# Mutating an antibody Fv against TadD

The target is the Flp pilus assembly protein TadD from *Sphingomonas pseudosanguinis*, possibly a single domain of it.

Target sequence: MIRLEKDWPRMLAICTRAQEDAGIAEPGIKSVQQGAALRCQGYALIELHRYDEAEARYRAALALDPKDAKAQNELRYISEQRAKAKEGSPTS

Starting Fv, heavy and light variable domains: VH: EVQLQESGPGLVQPSQSLSITCTVSGFSIRRNFVHWVRQSPGKGLEWLGVILVEDIVNYNAAFISRLSISKDNSKSQVFFKMNSLQTNDTAIYFCVRLDLFHEPVVYWGQGTLVTVSA VL: DVLMTQTPLSLPVSLGDQASISCRSSQTLLDDGIFDDLEWYLQKPGQSPKLLIYKASKRASGVPDRFSGSGSGTDFTLKISRVEAADLGVYYCFQSFQTPYTFGGGTKLEIK

The predicted pose of the binder on its target:
């Protein structure tokens, strides 16, 4: 099976489909599958440098489960990447 | 530079409580997580829990009835308290920064040996 | 809880040999369809564990390329292609897929 980790637009599409599929799962499974799909979308969006969209996905995962440590970790990573980008900008 | 340092009692008698303080530097515990792991000869490495943002704690269910984790952001300290110790709680206790998702950030403290004996 | 079964418990080798360590999980560690939440640590005597491999196959910073991780789902392998004396210690696999996070029982790499 070809790994998808370098085809981020395709990965984002696959994970978006997975979120839709999770939405019709049994209630006990739905929350877990939706969280995983949201984190997958967020990861692809980070790799595409689409940080605002990635943040939205990870915050949605936290709304499903406030104990989602992976989502919280990626939000900190996004914040760090935004700070790095600001350091490289002219000061106003 | 990131450092974590555990400070504990060394020796504890059976049925007593254990308190360990993890003092960190090089990162903020307000926005970063601290995990607790112990290592014993009989059970190897065991993950005990993690304190998240907003003081949310995710405990290992096997320990939840006797374990409490808290923190003081202004002191950069995380507190580990475990009640009703027995001899099989003898272990090295570690606090750990463990961020594994996008890029790993992993720092273990040196560990503190806690011996439970009569 | 996710059970992590690690084999062998002890692995004696000669310097320069290839070493192979197995880790099996009681359920899939494949998170989000992309990565396995499986890590490998080395603990040398008197030291805290050090991260070697994350996401089943990615080497942590500063880890020599003679270390490689492979596998997916429930079956994972750590290989060391030319064992050096500095590789002595206990190797642990670790799952970060779901809480409680759990470690394998360890594999002691010993040089004959």
């Amino acid at each position: 099976m070809i790994r998808l980790e370098k085809d981020w637009p395709r990965m984002l599409a696959i994970c978006t489909r997975a979120q839709e599929d999770a939405g019709i799962a049994e209630p006990g499974i739905k929350s877990v599958q939706q969280g995983a799909a949201l984190r997958c979308q967020g990861y692809a969006l980070i790799e595409l440098h689409r940080y605002d969209e990635a943040e939205a996905r990870y915050r949605a995962a936290l709304a499903l489960d406030p104990k989602d440590a992976k989502a919280q970790n990626e939000l900190r990573y996004i914040s760090e990447q935004r700070a790095k980008a600001k350091e490289g900008s002219p000061t106003s | 530079e990131v450092q974590l340092q555990e400070s504990g009692p060394g020796l504890v008698q059976p049925s007593q409580s254990l308190s360990i303080t993890c003092t960190v530097s090089g990162f903020s515990i307000r926005r970063n997580f601290v995990h607790w792991v112990r290592q014993s000869p009989g059970k190897g490495l065991e993950w005990l829990g993690v304190i998240l943002v907003e003081d949310i704690v995710n405990y290992n269910a096997a320990f939840i009835s006797r374990l409490s984790i808290s923190k003081d952001n202004s002191k950069s300290q995380v507190f580990f308290k475990m009640n009703s110790l027995q001899t099989n709680d003898t272990a090295i206790y570690f606090c750990v920064r463990l961020d594994l998702f996008h890029e790993p950030v992993v720092y273990w403290g040196q560990g503190t040996l806690v011996t439970v004996s009569a | 809880d996710v059970l992590m079964t690690q084999t062998p418990l002890s692995l004696p080798v000669s310097l320069g040999d290839q070493a192979s360590i197995s880790c099996r999980s009681s359920q899939t560690l494949l998170d989000d369809g992309i990565f396995d939440d499986l890590e490998w640590y080395l603990q040398k005597p008197g030291q805290s564990p050090k991260l070697l491999i994350y996401k089943a196959s990615k080497r942590a910073s500063g880890v020599p390329d003679r270390f490689s991780g492979s596998g997916s789902g429930t079956d994972f392998t750590l290989k060391i292609s030319r064992v050096e004396a500095a590789d002595l210690g206990v190797y642990y696999c670790f799952q970060s897929f779901q809480t409680p996070y759990t470690f394998g029982g360890g594999t002691k790499l010993e040089i004959k």

The site is largely helical. Target Y43, I46 and Y77 offer nonpolar surface beside acidic E47 and E74, while R39, K70 and R76 supply positive charge. The starting Fv covers this region with CDR-H3, reaches K67 to R76 with CDR-H1 and CDR-H2, and lays CDR-L1 near M11, R39 and C40.

All structures and binding outcomes here are computed predictions, and none comes from an assay. Binder residues are labelled heavy or light and numbered sequentially along each chain; unlabelled residues belong to the target. Each design is made from, and compared with, the baseline, the best design so far.

## Design 1

Two heavy-chain mutations, R to T at position 31 and H to R at position 102, leave predicted binding about the same. Heavy R102 keeps the histidine's contacts with Y43, I46 and Y77 and turns its hydrogen bonds to E47 and E74 into salt bridges. Heavy T31 forms a backbone hydrogen bond to R76, which the arginine only grazed. These additions bring no net gain, so the starting Fv remains the baseline.

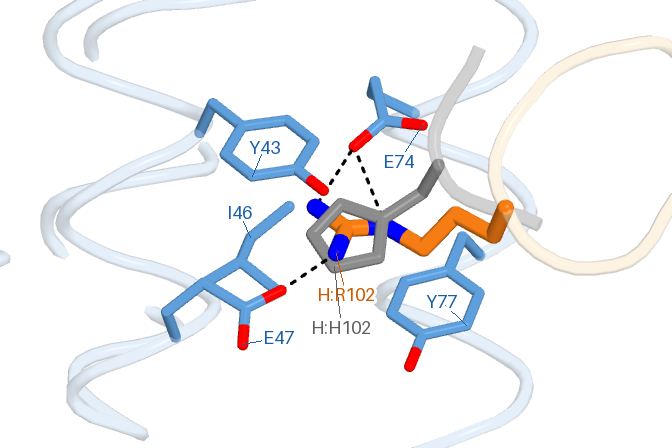
Heavy H to R at position 102, with the old side chain gray, the new one orange, and target Y43, I46, E47, E74 and Y77 blue. The close-ups each come from a single predicted structure, whose polar contacts are dashed; the description keeps to bonds found in a majority of the models.

## Design 2

With N to P at heavy position 58, the Fv is predicted to bind far worse. The asparagine only brushes K67, yet the variant cannot be placed reliably on the target. Proline restricts the backbone and lacks an amide hydrogen, so it may distort CDR-H2.

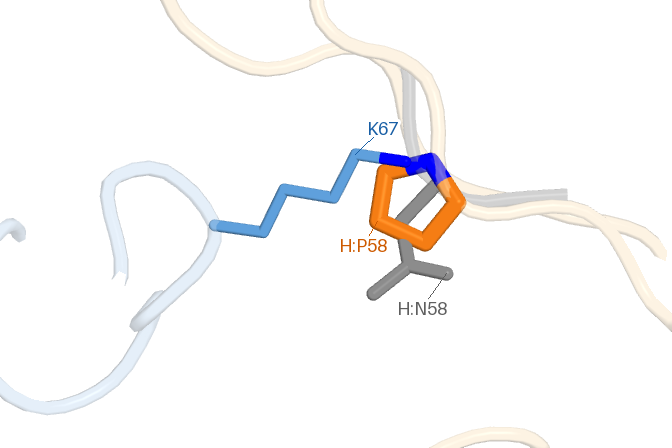
Heavy N to P at position 58 near K67, overlaid on the earlier pose.

## Design 3

This design combines D to E at heavy position 99, H to Y at heavy position 102 and D to S at light position 32. It is predicted to bind far worse, and no dependable pose emerges. The original residues pair with R76, hydrogen-bond to E47 and E74, and touch C40, respectively. Disturbing any of these could be responsible.

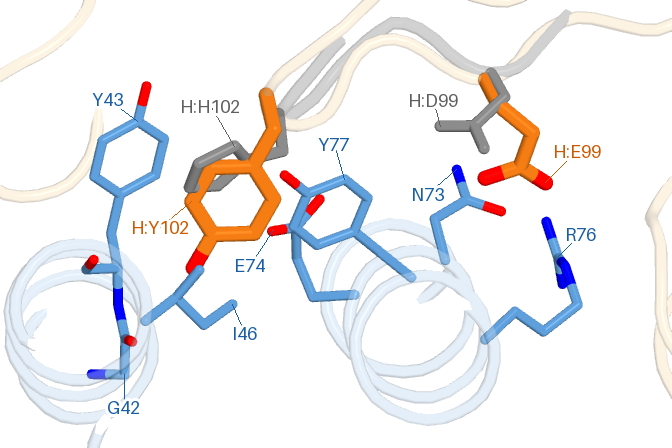
Heavy H to Y at position 102 and D to E at position 99, overlaid on the earlier pose near Y43, E74, R76 and Y77.

## Design 4

The heavy chain takes N to Y at position 32 and F to Y at position 101, and the result is predicted to bind better. Heavy Y32 retains the asparagine's packing and hydrogen bond with R76, and its greater reach adds a hydrogen bond to E80. Heavy Y101 stays against K70 and E74 but leaves Y43. The E80 bond is a plausible contributor, though neither mutation is tested alone. Both enter the baseline.

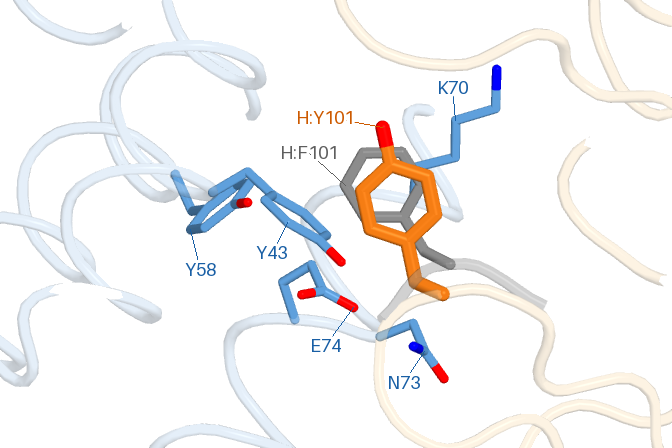
Heavy F to Y at position 101, with Y43, K70, N73 and E74.

## Design 5

Changing R to K at heavy position 31 and D to R at light position 32 gives an Fv predicted to bind far worse. Heavy R31 rests on R76 and light D32 on C40, but the variant's placement is too uncertain to assign new contacts. The light-chain mutation reverses a charge near R39, making repulsion one possible cause.

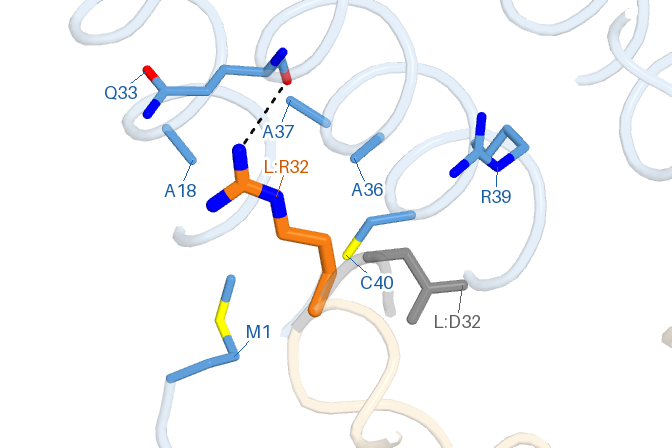
Light D to R at position 32, with A36, R39 and C40.

## Design 6

Here the mutations are L to W at heavy position 52 and K to R at light position 55. The Fv is predicted to bind far worse. Heavy W52 keeps the leucine's contacts with K67 and A69 but loses Q72, while light R55 turns a marginal approach to Y43 into packing and a hydrogen bond. Tryptophan may be too bulky here, but the contacts do not explain so large a decline.

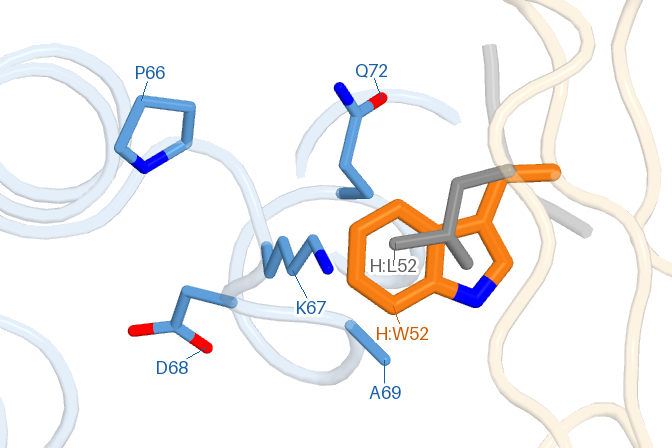
Heavy L to W at position 52, with K67, A69 and Q72.

## Design 7

D to L at heavy position 99, Y to K at heavy position 101 and D to E at light position 36 together make little difference to predicted binding. Heavy position 99 gives up its salt bridge to R76, and heavy position 101 moves from K70 and E74 to Y43. Hydrogen bonds to E47 and E80 also disappear. In possible compensation, heavy E103 now pairs with R76, and the previously unengaged light position 36 pairs with R3. The baseline stands.

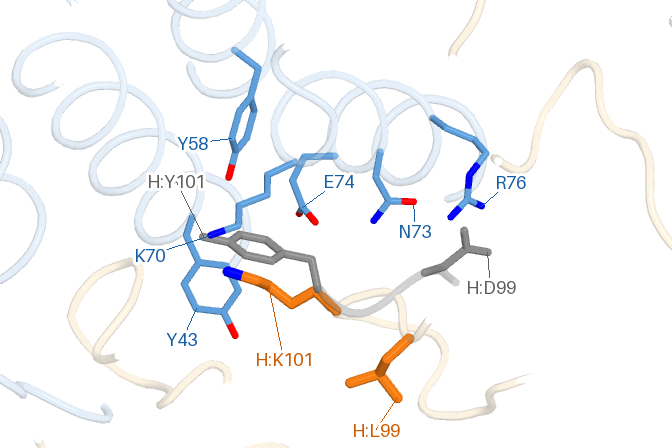
Heavy Y to K at position 101 and D to L at position 99, with Y43, K70, E74 and R76.

## Design 8

An Fv with V to T at heavy position 57 and H to R at heavy position 102 is predicted to bind about as well as the baseline. Either residue at heavy position 57 merely skims K67. Heavy R102 again makes salt bridges with E47 and E74, while heavy Y32 loses its hydrogen bond to R76. Histidine already bonds to these glutamates, which may leave arginine little to add. Neither mutation is kept.

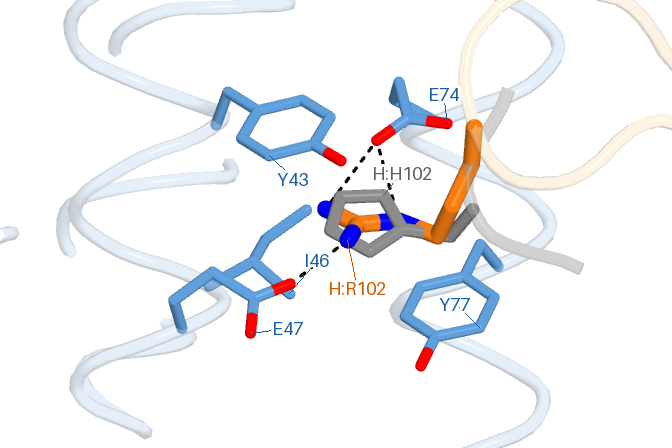
Heavy H to R at position 102, with Y43, I46, E47, E74 and Y77.

## Design 9

In the heavy chain, Y to N at position 32 accompanies Y to W at position 101, and the design is predicted to bind worse. Heavy W101 extends its contacts from K70 and E74 to R39, Y43 and Y58. Heavy N32 still hydrogen-bonds to R76, but neither stacks against it nor reaches E80. That loss may outweigh the broader packing, or the tryptophan may itself fit poorly.

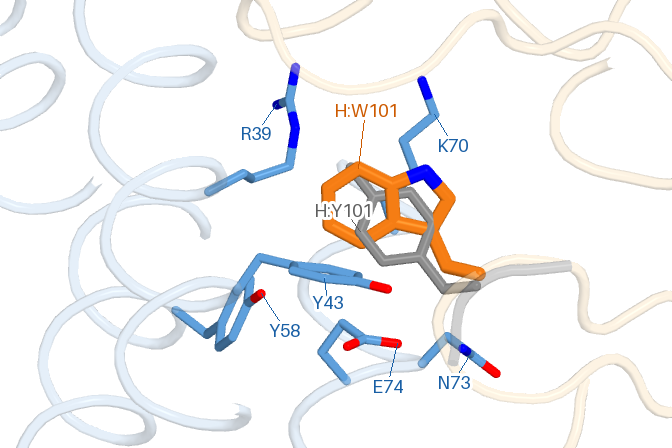
Heavy Y to W at position 101, with R39, Y43, Y58, K70 and E74.

## Design 10

A single mutation, F to L at heavy position 33, yields an Fv predicted to bind better. Leucine touches A69 and Q72 just as phenylalanine does, and the differences lie nearby. Heavy V53 meets Q72, and heavy N58 settles against K67 and hydrogen-bonds to its backbone, although some contact with R76 is lost. The smaller side chain may let CDR-H2 sit closer. This design becomes the baseline.

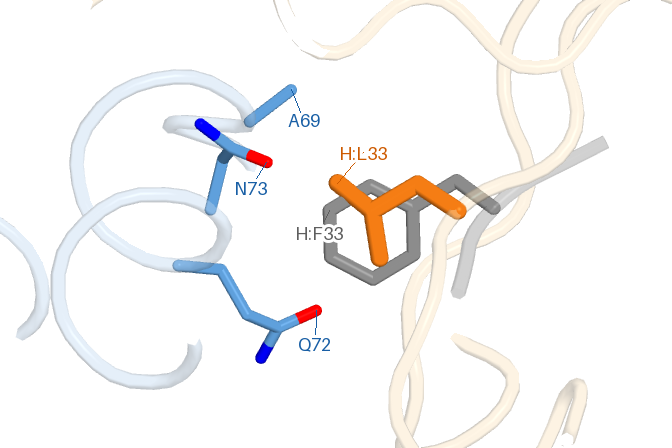
Heavy F to L at position 33, with A69, Q72 and N73.

## Design 11

The mutations are N to D at heavy position 58, H to R at heavy position 102 and D to L at light position 31. Together they are predicted to bind better. Heavy D58 loses the backbone hydrogen bond but stays against K67, whose charge it complements. Heavy R102 bridges to E47 and E74 and also bonds to the backbone of Y43. Light L31 lies against K70, where the aspartate had become only loosely engaged.

Heavy R102 brings no net gain in designs 1 and 8, so the benefit may come from its companions or from the combination. All three are carried forward.

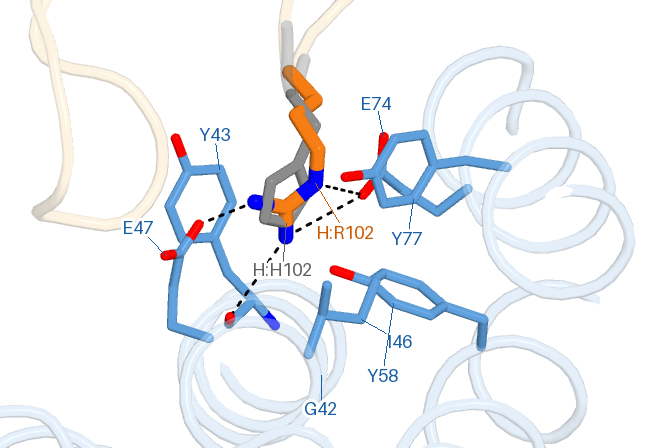
Heavy H to R at position 102, with Y43, I46, E47, E74 and Y77.

## Design 12

With Y to N at heavy position 32, L to F at heavy position 33 and T to Y at light position 99, the Fv is predicted to bind far worse. Heavy N32 bonds to R76 in place of E80. Heavy F33 adds contacts with Q72 and N73, and light Y99 newly reaches A69, but hydrogen bonds from heavy R102 to Y43 and from light F97 to K70 vanish. Extra bulk around A69 may displace the neighbouring loops, consistent with design 10.

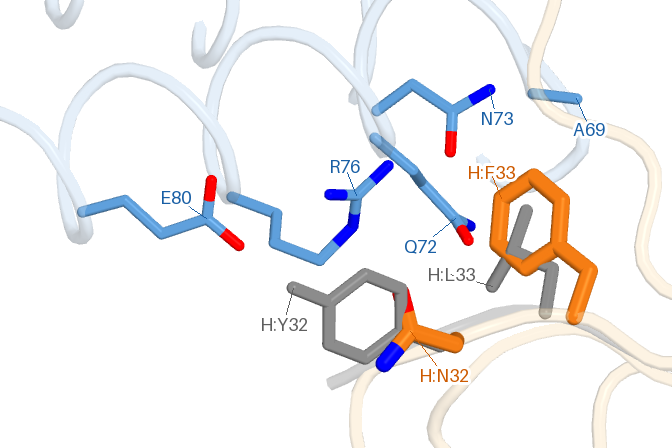
Heavy L to F at position 33 and Y to N at position 32, with A69, Q72, N73, R76 and E80.

## Design 13

This Fv carries Y to E at heavy position 101, F to Y at light position 97 and Y to H at light position 101. It is predicted to bind worse. Heavy E101 gains a hydrogen bond to N73 but abandons R39 and Y43, which the tyrosine contacts in the current baseline, and brings negative charge beside E74. Light Y97 loses the backbone hydrogen bond to K70, and light H101 loses faint contacts with A69 and K70. Either loop could account for the decline.

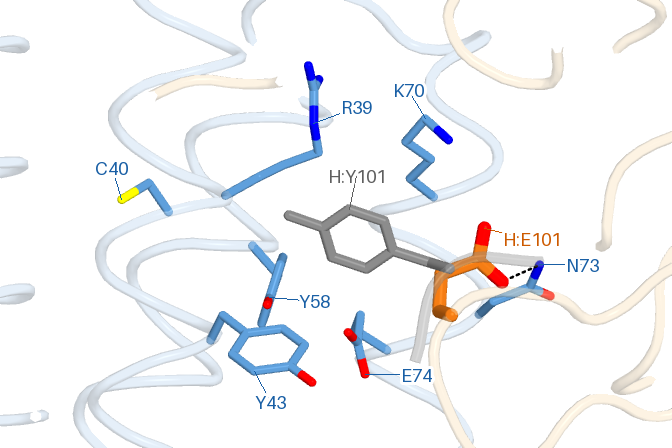
Heavy Y to E at position 101, with R39, Y43, K70, N73 and E74.

## Design 14

Pairing R to T at heavy position 31 with D to A at light position 37 leaves predicted binding essentially level. Heavy T31 trades a hydrogen bond to S79 for contact with R76. Light A37 makes no lasting contact, but the aspartate was by now only weakly touching K70. Both side chains appear dispensable, and the baseline is unchanged.

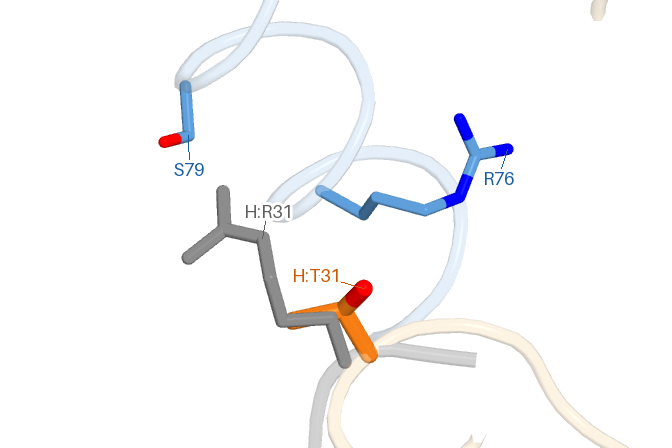
Heavy R to T at position 31, with R76 and S79.

## Design 15

After R to S at heavy position 31 and R to I at heavy position 102, the Fv is predicted to bind worse. Heavy S31 shifts from S79 to R76, much as threonine does. Heavy I102 retains only Y43, losing the salt bridges to E47 and E74 and the contacts with I46 and Y77. A short, nonpolar side chain cannot satisfy the glutamates, making this mutation the likelier cause.

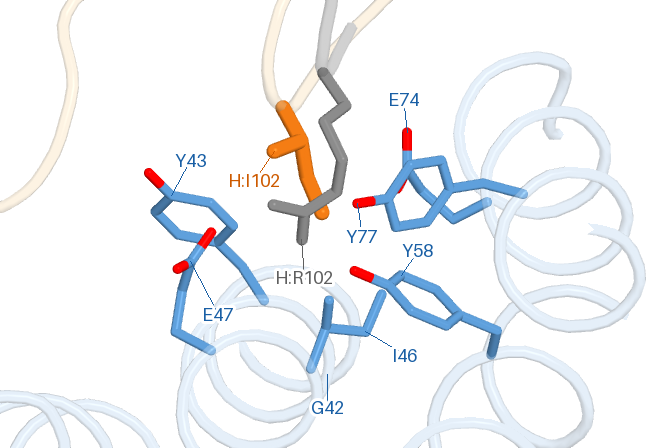
Heavy R to I at position 102, with Y43, I46, E47, E74 and Y77.

## Design 16

Three mutations, L to I at heavy position 100, D to E at light position 32 and D to T at light position 36, give a design predicted to bind worse. Heavy I100 preserves the backbone hydrogen bond to N73 and adds contact with K70. Light E32 leaves A36 and its salt-bridge partner R39 for A18, while light T36 forfeits the salt bridge to R3. CDR-L1 appears to shift as it loses these anchors.

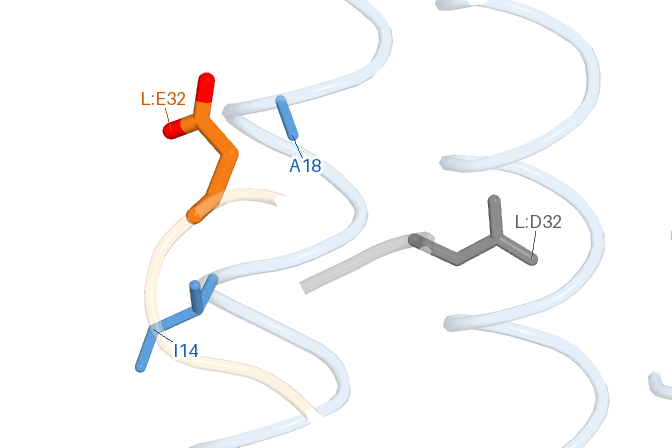
Light D to E at position 32 near I14 and A18, with the earlier binder overlaid on the new pose.

## Design 17

V to L at heavy position 53, D to W at heavy position 58 and G to Y at light position 33 produce an Fv predicted to bind far worse. The heavy-chain replacements maintain their contacts with Q72 and K67, although tryptophan removes the negative charge near K67. Light G33 hydrogen-bonds to L4, backbone to backbone, whereas light Y33 only grazes M1 and L4. Glycine may permit an approach that tyrosine blocks, though its role is not isolated.

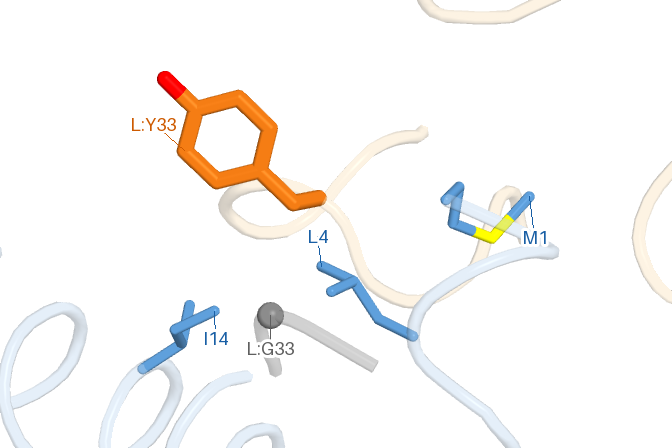
Light G to Y at position 33 near M1, L4 and I14, with the earlier binder overlaid on the new pose.

## Design 18

On its own, R to T at heavy position 31 has no appreciable effect on predicted binding. The hydrogen bond to S79 gives way to a glancing contact with R76, suggesting that this bond contributes little. The baseline keeps its arginine.

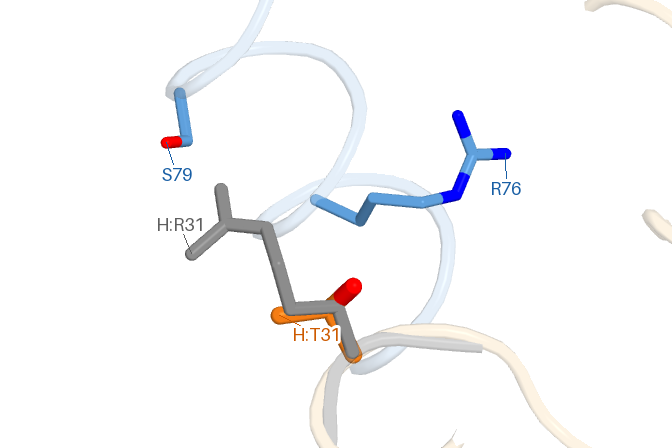
Heavy R to T at position 31, with R76 and S79.

## The resulting Fv

Design 11 is the best overall. It has a confidently modelled interface and is predicted to bind far better than the starting Fv. Its mutations are heavy Y32, L33, D58, Y101 and R102, and light L31.

Final sequence: VH: EVQLQESGPGLVQPSQSLSITCTVSGFSIRRYLVHWVRQSPGKGLEWLGVILVEDIVDYNAAFISRLSISKDNSKSQVFFKMNSLQTNDTAIYFCVRLDLYREPVVYWGQGTLVTVSA VL: DVLMTQTPLSLPVSLGDQASISCRSSQTLLLDGIFDDLEWYLQKPGQSPKLLIYKASKRASGVPDRFSGSGSGTDFTLKISRVEAADLGVYYCFQSFQTPYTFGGGTKLEIK

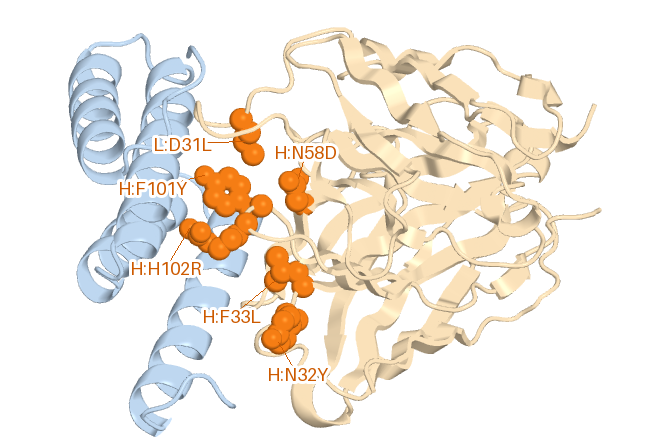
The whole final complex, with the target pale blue, the binder pale orange and side chains that differ from the start as orange spheres.

## What TadD wants from a binder

At the centre, the predictions favor arginine or histidine at heavy position 102, able to cover Y43, I46 and Y77 while bonding to E47 and E74. Tyrosine at heavy position 101 spans R39, Y43, K70 and E74. On the heavy-chain flank, they favor tyrosine at position 32 for R76 and E80, an acidic partner for R76 such as heavy D99, and leucine over phenylalanine at position 33, the only improvement traced to a single mutation. Heavy L52, V53 and D58 line Q72 and K67, while heavy position 31 accepts arginine or threonine.

In the light chain, the favored arrangement has leucine at position 31 against K70, aspartates at positions 32 and 36 for R39 and R3, and glycine at position 33 beside L4. Light F97 holds K70 through a backbone hydrogen bond.

The clearest thing to avoid is proline at heavy position 58. Evidence from combined mutations also argues against added bulk around A69 and L4, positive charge at light position 32, and isoleucine at heavy position 102. Several designs add contacts yet are predicted to bind worse, so a new contact must be weighed against those it displaces.